# Nanobody mutations at the interface with a DUF2147 protein

The target is a DUF2147 domain-containing protein from Pseudomonadota.

Target sequence: MKRYGMVGALVAGWLLAPAAAGAAPASAQGLWLTAAKDAVVEFAPCADAATALCGRIVWDKDAGTATDTCGVQIARLGREDGDTWRDGWAFDPRSGKRYKATLRASGKSLDLRAFVGVEVLGETERFTRVQALPSTPVCAK

Starting nanobody (VHH), numbered sequentially along the chain: QLQLVESGGGLVQAGGSMRLSCAASRNVGKYSVGWHRQAPGKQRELVAKILYGGTSYADSVKGRFTISRDNTKNTVYLQMNSLKVEDTAVYYCAAYDFSLPEYYWGQGTQVTVSS

All structures and binding effects described here are computational predictions, not measurements.

## K49→V and Y52→L

The starting design is the first template, and this variant changes two of its CDR2 residues. K49 packs against target D68, forms a salt bridge with it and hydrogen-bonds to its backbone, while Y52 rests on target F91 and P93.

The result is a large predicted loss, and the template is kept. The variant has no reliable bound pose. Losing the charge pair, the aromatic packing or both could be responsible, but this variant cannot separate them.

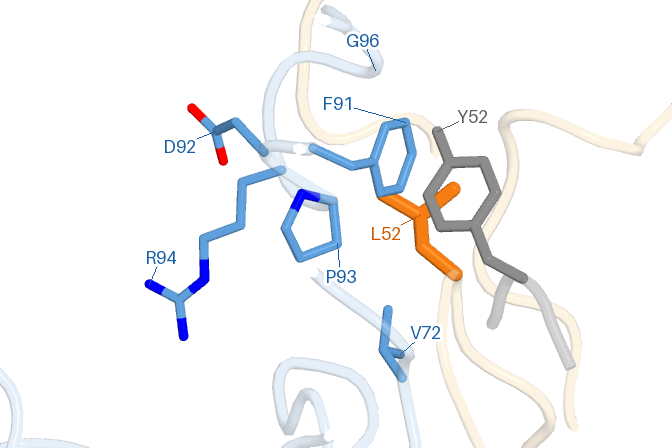
Y52→L is overlaid on the template pose near target F91 and P93, with the old side chain gray, the new one orange and target residues blue. Only one of the repeated predictions is pictured each time, with dashes for its possible hydrogen bonds; only those that persist from model to model count as bonds in the text.

## Y96→R

In CDR3, Y96 lies against target T67. Replacing it with arginine is predicted to weaken binding greatly, so the mutation is dropped. No dependable complex emerges, possibly because a flexible, charged side chain cannot cover the threonine as a flat ring does.

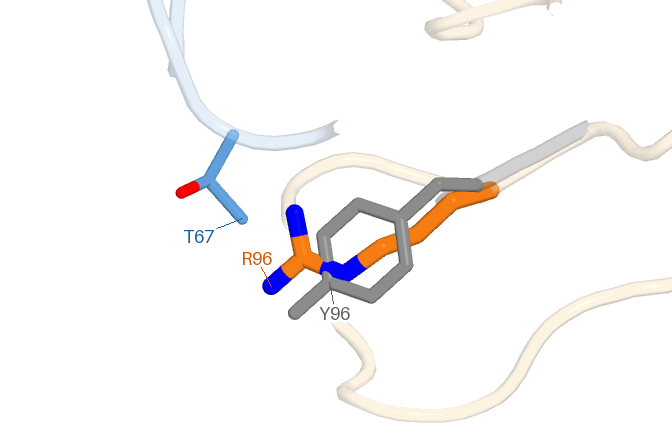
Y96→R is superimposed on the template pose beside target T67.

## F98→Y

This mutation adds a hydroxyl to F98, another CDR3 residue in contact with target T67. Computed binding goes down sharply, and F98 stays. The variant cannot be placed on the target with confidence. Since the ring is preserved, the added hydroxyl probably lacks either room or a polar partner.

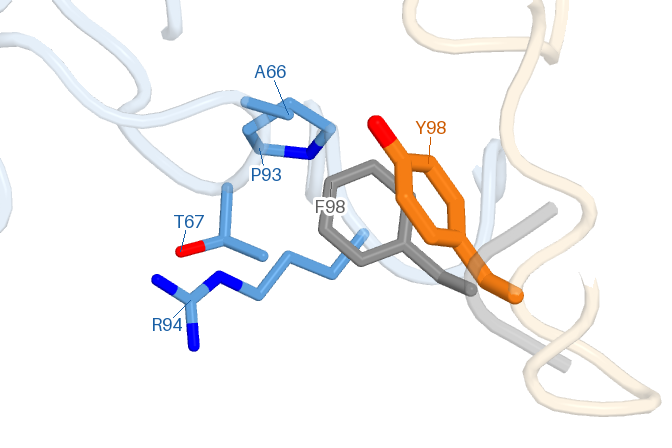
F98→Y is laid onto the template pose among target A66, T67, P93 and R94.

## F98→H

Here histidine replaces the same phenylalanine next to target T67. The predicted effect is strongly negative, leaving the template unchanged, and the binding mode is uncertain. Histidine is smaller than phenylalanine and tyrosine is larger, but both are more polar, which suggests that this site prefers a nonpolar ring.

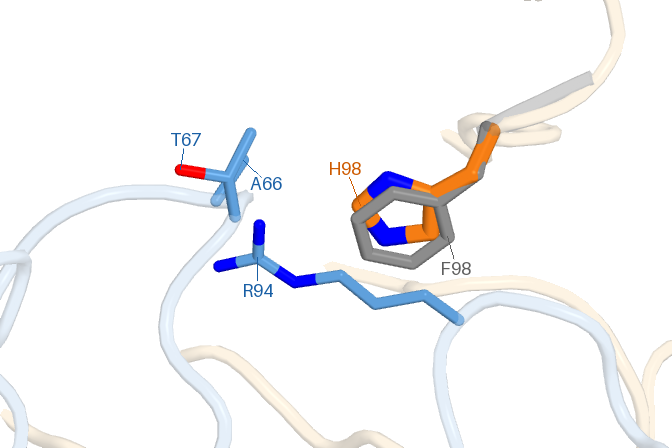
F98→H is overlaid on the template pose near target A66, T67 and R94.

## Y31→M

Y31 in CDR1, which has no persistent contact with the target, becomes methionine. This gives a predicted gain, and the variant becomes the template.

M31 makes no steady contact either, although framework K62 now touches target K141. The contacts do not clearly explain the gain, which may reflect an indirect effect on the shape of CDR1.

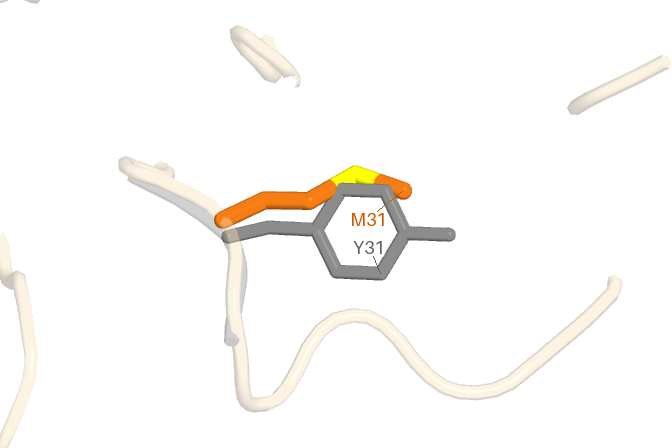
Y31→M is shown with no target residue close enough to draw.

## S32→D

S32 in CDR1 hydrogen-bonds to the backbone of target A66. With aspartate in its place, computed binding goes down steeply, and the serine is retained.

The modelled pose is unreliable. Aspartate cannot donate a hydrogen bond as the serine hydroxyl can, and its charge may also be repelled by nearby target D68.

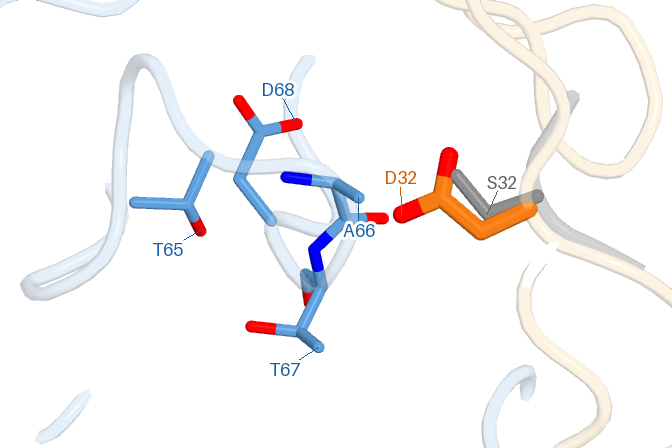
S32→D is superimposed on the template pose alongside target T65, A66, T67 and D68.

## S32→R

This variant puts arginine in place of the serine bonded to the target A66 backbone. A large predicted loss follows, so the template stands.

No convincing bound arrangement is found. With both charges disfavored, the likelier common explanation is that this close approach to the backbone needs a small, neutral hydrogen-bonding group.

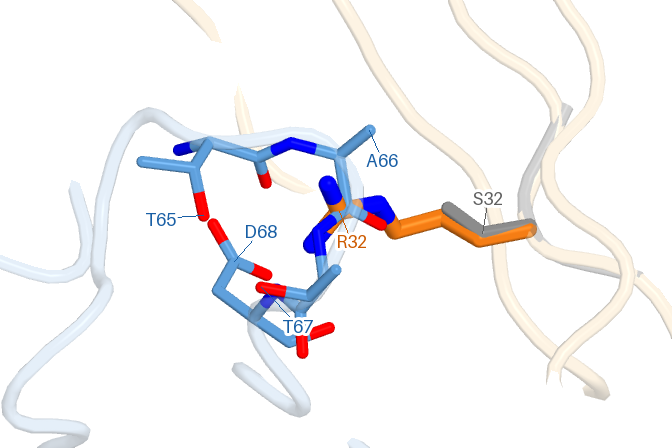
S32→R is laid onto the template pose next to target residues T65 to D68.

## E102→K and Y103→F

Two CDR3 neighbors change together: E102 has no stable target contact, and Y103 sits against target A66. The pair is predicted to strengthen binding, and both mutations join M31 in the template.

K102 also lacks a steady contact, while F103 keeps the packing with A66, so that contact does not require the hydroxyl. The charge reversal or the less polar ring could help, but the unchanged contacts give no grounds to credit either.

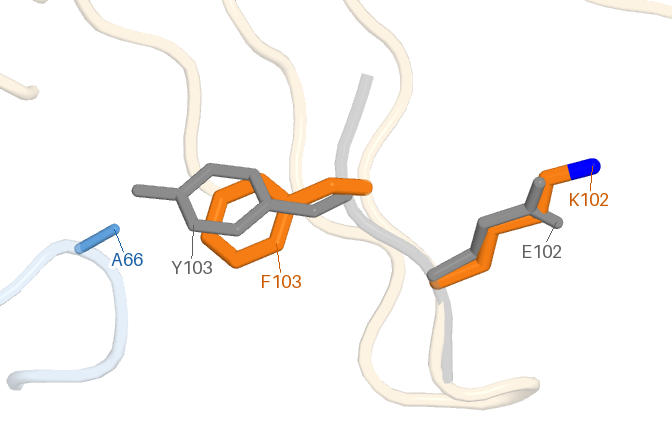
E102→K and Y103→F are shown with target A66.

## K49→N and S56→I

In the current template, K49 packs against target A66 and D68 and retains its salt bridge and backbone hydrogen bond with D68. S56, also in CDR2, hydrogen-bonds to the same aspartate. Changing them to asparagine and isoleucine has a strongly negative predicted effect, and neither mutation is kept.

The variant has no well-defined pose. Asparagine is short and uncharged, and the isoleucine side chain cannot hydrogen-bond, so D68 probably loses its polar partners. The share due to each mutation is unknown.

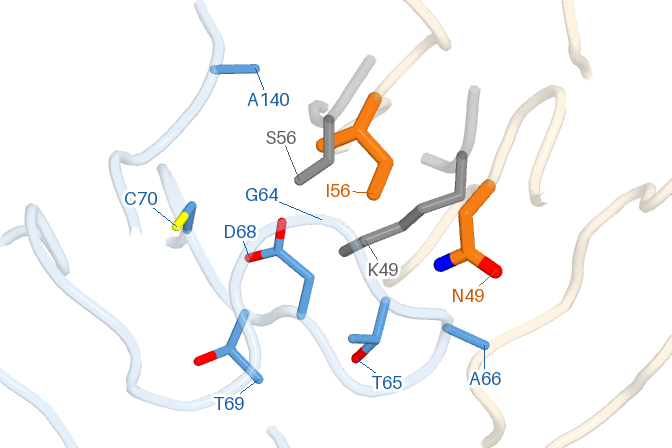
K49→N and S56→I are shown with target residues including A66, D68, C70 and A140.

## Y52→L

Leucine now replaces Y52 alone, in a template where this CDR2 ring contacts target V72, F91 and P93. Computed binding goes down by a wide margin, and tyrosine remains.

No trustworthy pose results. The mutation is therefore damaging in the predictions even with K49 intact. Leucine is hydrophobic, but it probably lacks the reach and flat face needed to span this patch.

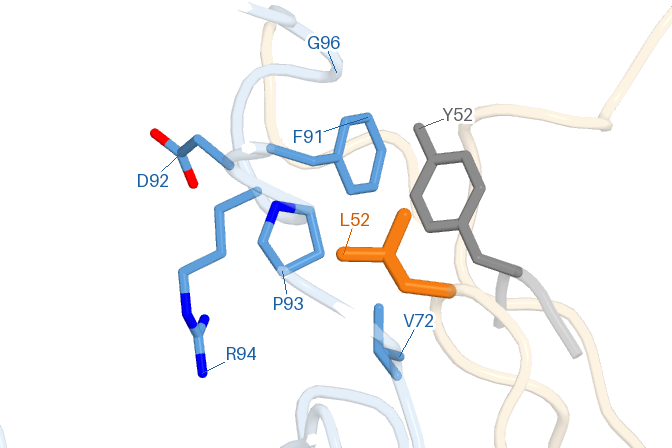
Y52→L is overlaid on the template pose among target residues including V72, F91 and P93.

## G54→V

G54 in CDR2 only grazes target C70, G71 and V72. Substituting valine brings a predicted gain, and the mutation enters the template.

V54 packs against target G71 and V72, plausibly filling space that glycine leaves open. Elsewhere, binder K30, L46 and L51 pick up contacts with target G96, A66 and V72, respectively. Binder K49 stops packing against D68 but keeps its polar bonds to it, S56 loses its hydrogen bond to D68, and K62 leaves target A140. The gain may thus include a broader resettling of the interface.

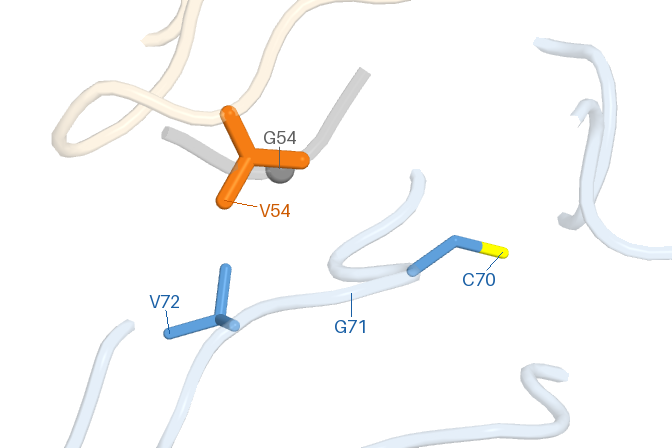
G54→V is shown beside target C70, G71 and V72.

## K49→Y

Tyrosine replaces K49, which touches target A66 and holds D68 through a salt bridge and a backbone hydrogen bond. The mutation is predicted to weaken binding severely and is not carried forward.

The bound orientation is unresolved. Valine, asparagine and tyrosine all remove the positive charge, and all accompany large predicted losses. Only this variant isolates the position, and it supports a need for the charge pair, although the bulk of the ring may also matter.

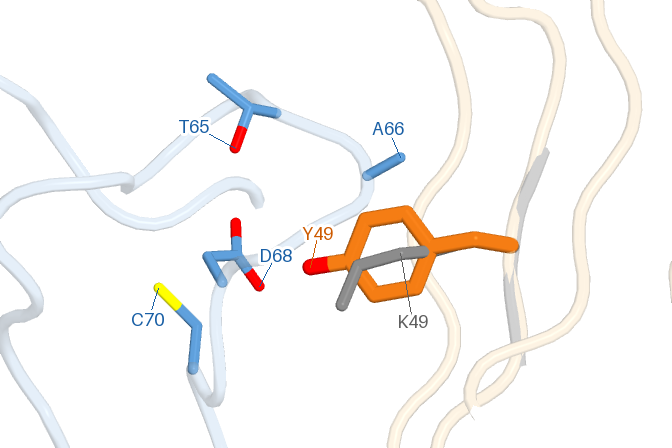
K49→Y is superimposed on the template pose near target T65, A66, D68 and C70.

## Y96→L

The CDR3 tyrosine resting on target T67 becomes leucine. The predicted loss is large, and the template keeps Y96.

This variant cannot be positioned reliably. Neither charged arginine nor nonpolar leucine substitutes for tyrosine, which points to the shape of its ring, though a role for the hydroxyl is not excluded.

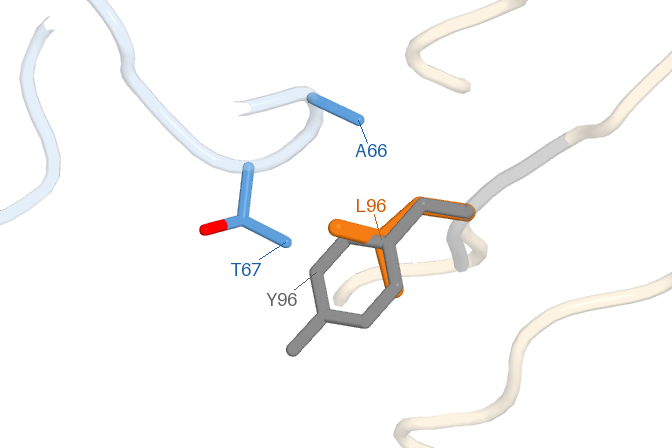
Y96→L is laid onto the template pose beside target A66 and T67.

## F103→I

F103 in CDR3 contacts target A66 and T67 in the current template. When it becomes isoleucine, computed binding goes down sharply, so phenylalanine stays.

I103 makes no lasting contact with the target. Both tyrosine and phenylalanine reach A66 from here, so the branched side chain is probably too short or poorly shaped to do the same.

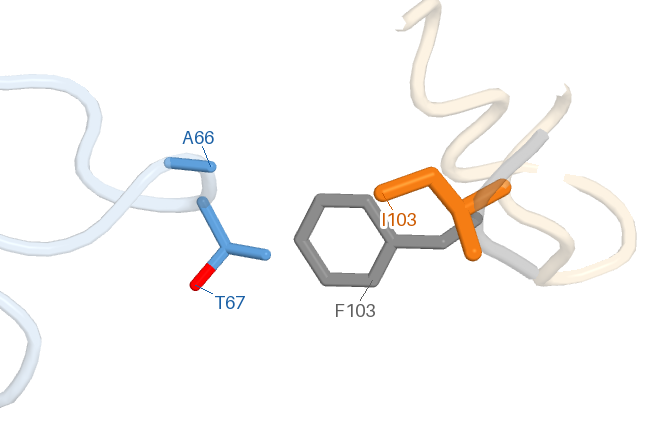
F103→I is shown with target A66 and T67.

## L51→S

Serine replaces L51, a CDR2 residue packed against target T69 and V72. The predicted effect is strongly negative, and the mutation is discarded.

S51 loses that packing and only brushes target D68. A small polar side chain likely leaves bare the nonpolar surface that leucine covers.

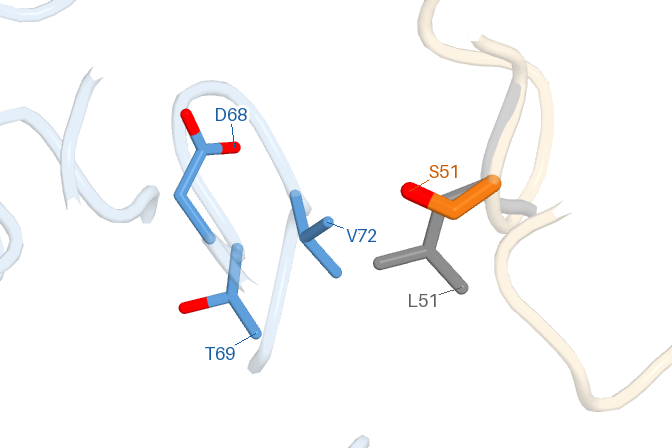
L51→S is shown near target D68, T69 and V72.

## The resulting design and the target's preferences

The best design carries Y31→M, G54→V, E102→K and Y103→F. It shows a large predicted gain over the start and has a confidently modelled interface.

Final sequence: QLQLVESGGGLVQAGGSMRLSCAASRNVGKMSVGWHRQAPGKQRELVAKILYGVTSYADSVKGRFTISRDNTKNTVYLQMNSLKVEDTAVYYCAAYDFSLPKFYWGQGTQVTVSS

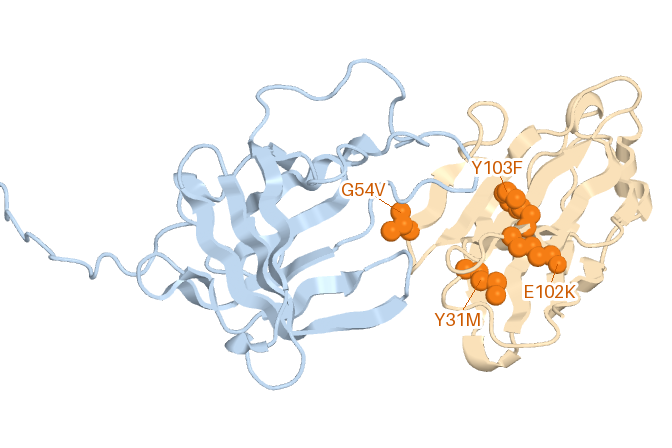
The final complex is shown with the target pale blue, the binder pale orange and the side chains that differ from the start as orange spheres.

The predictions favor a binder that grips the target loop from T65 to V72 with well-placed polar groups surrounded by packing. The polar anchors are lysine at binder position 49, paired with target D68, and a small serine at 32, bonded to the A66 backbone.

Aromatic rings supply much of the packing. Binder Y52 covers target V72, F91 and P93 and, in the final model, hydrogen-bonds to the P93 backbone. Binder Y96, F98 and F103 gather around target T67, with F98 also reaching T69 and R94, and F103 reaching A66. Near target V72, the favored side chains are aliphatic: leucine at 51 and valine at 54. M31, and K102 together with F103, are also favored, for reasons the contacts leave open.

The predictions argue against removing the charge at 49, introducing a charged residue at 32, making the ring at 98 more polar, shrinking 51 to a polar residue, or replacing the rings at 52, 96 and 103 with nonaromatic side chains.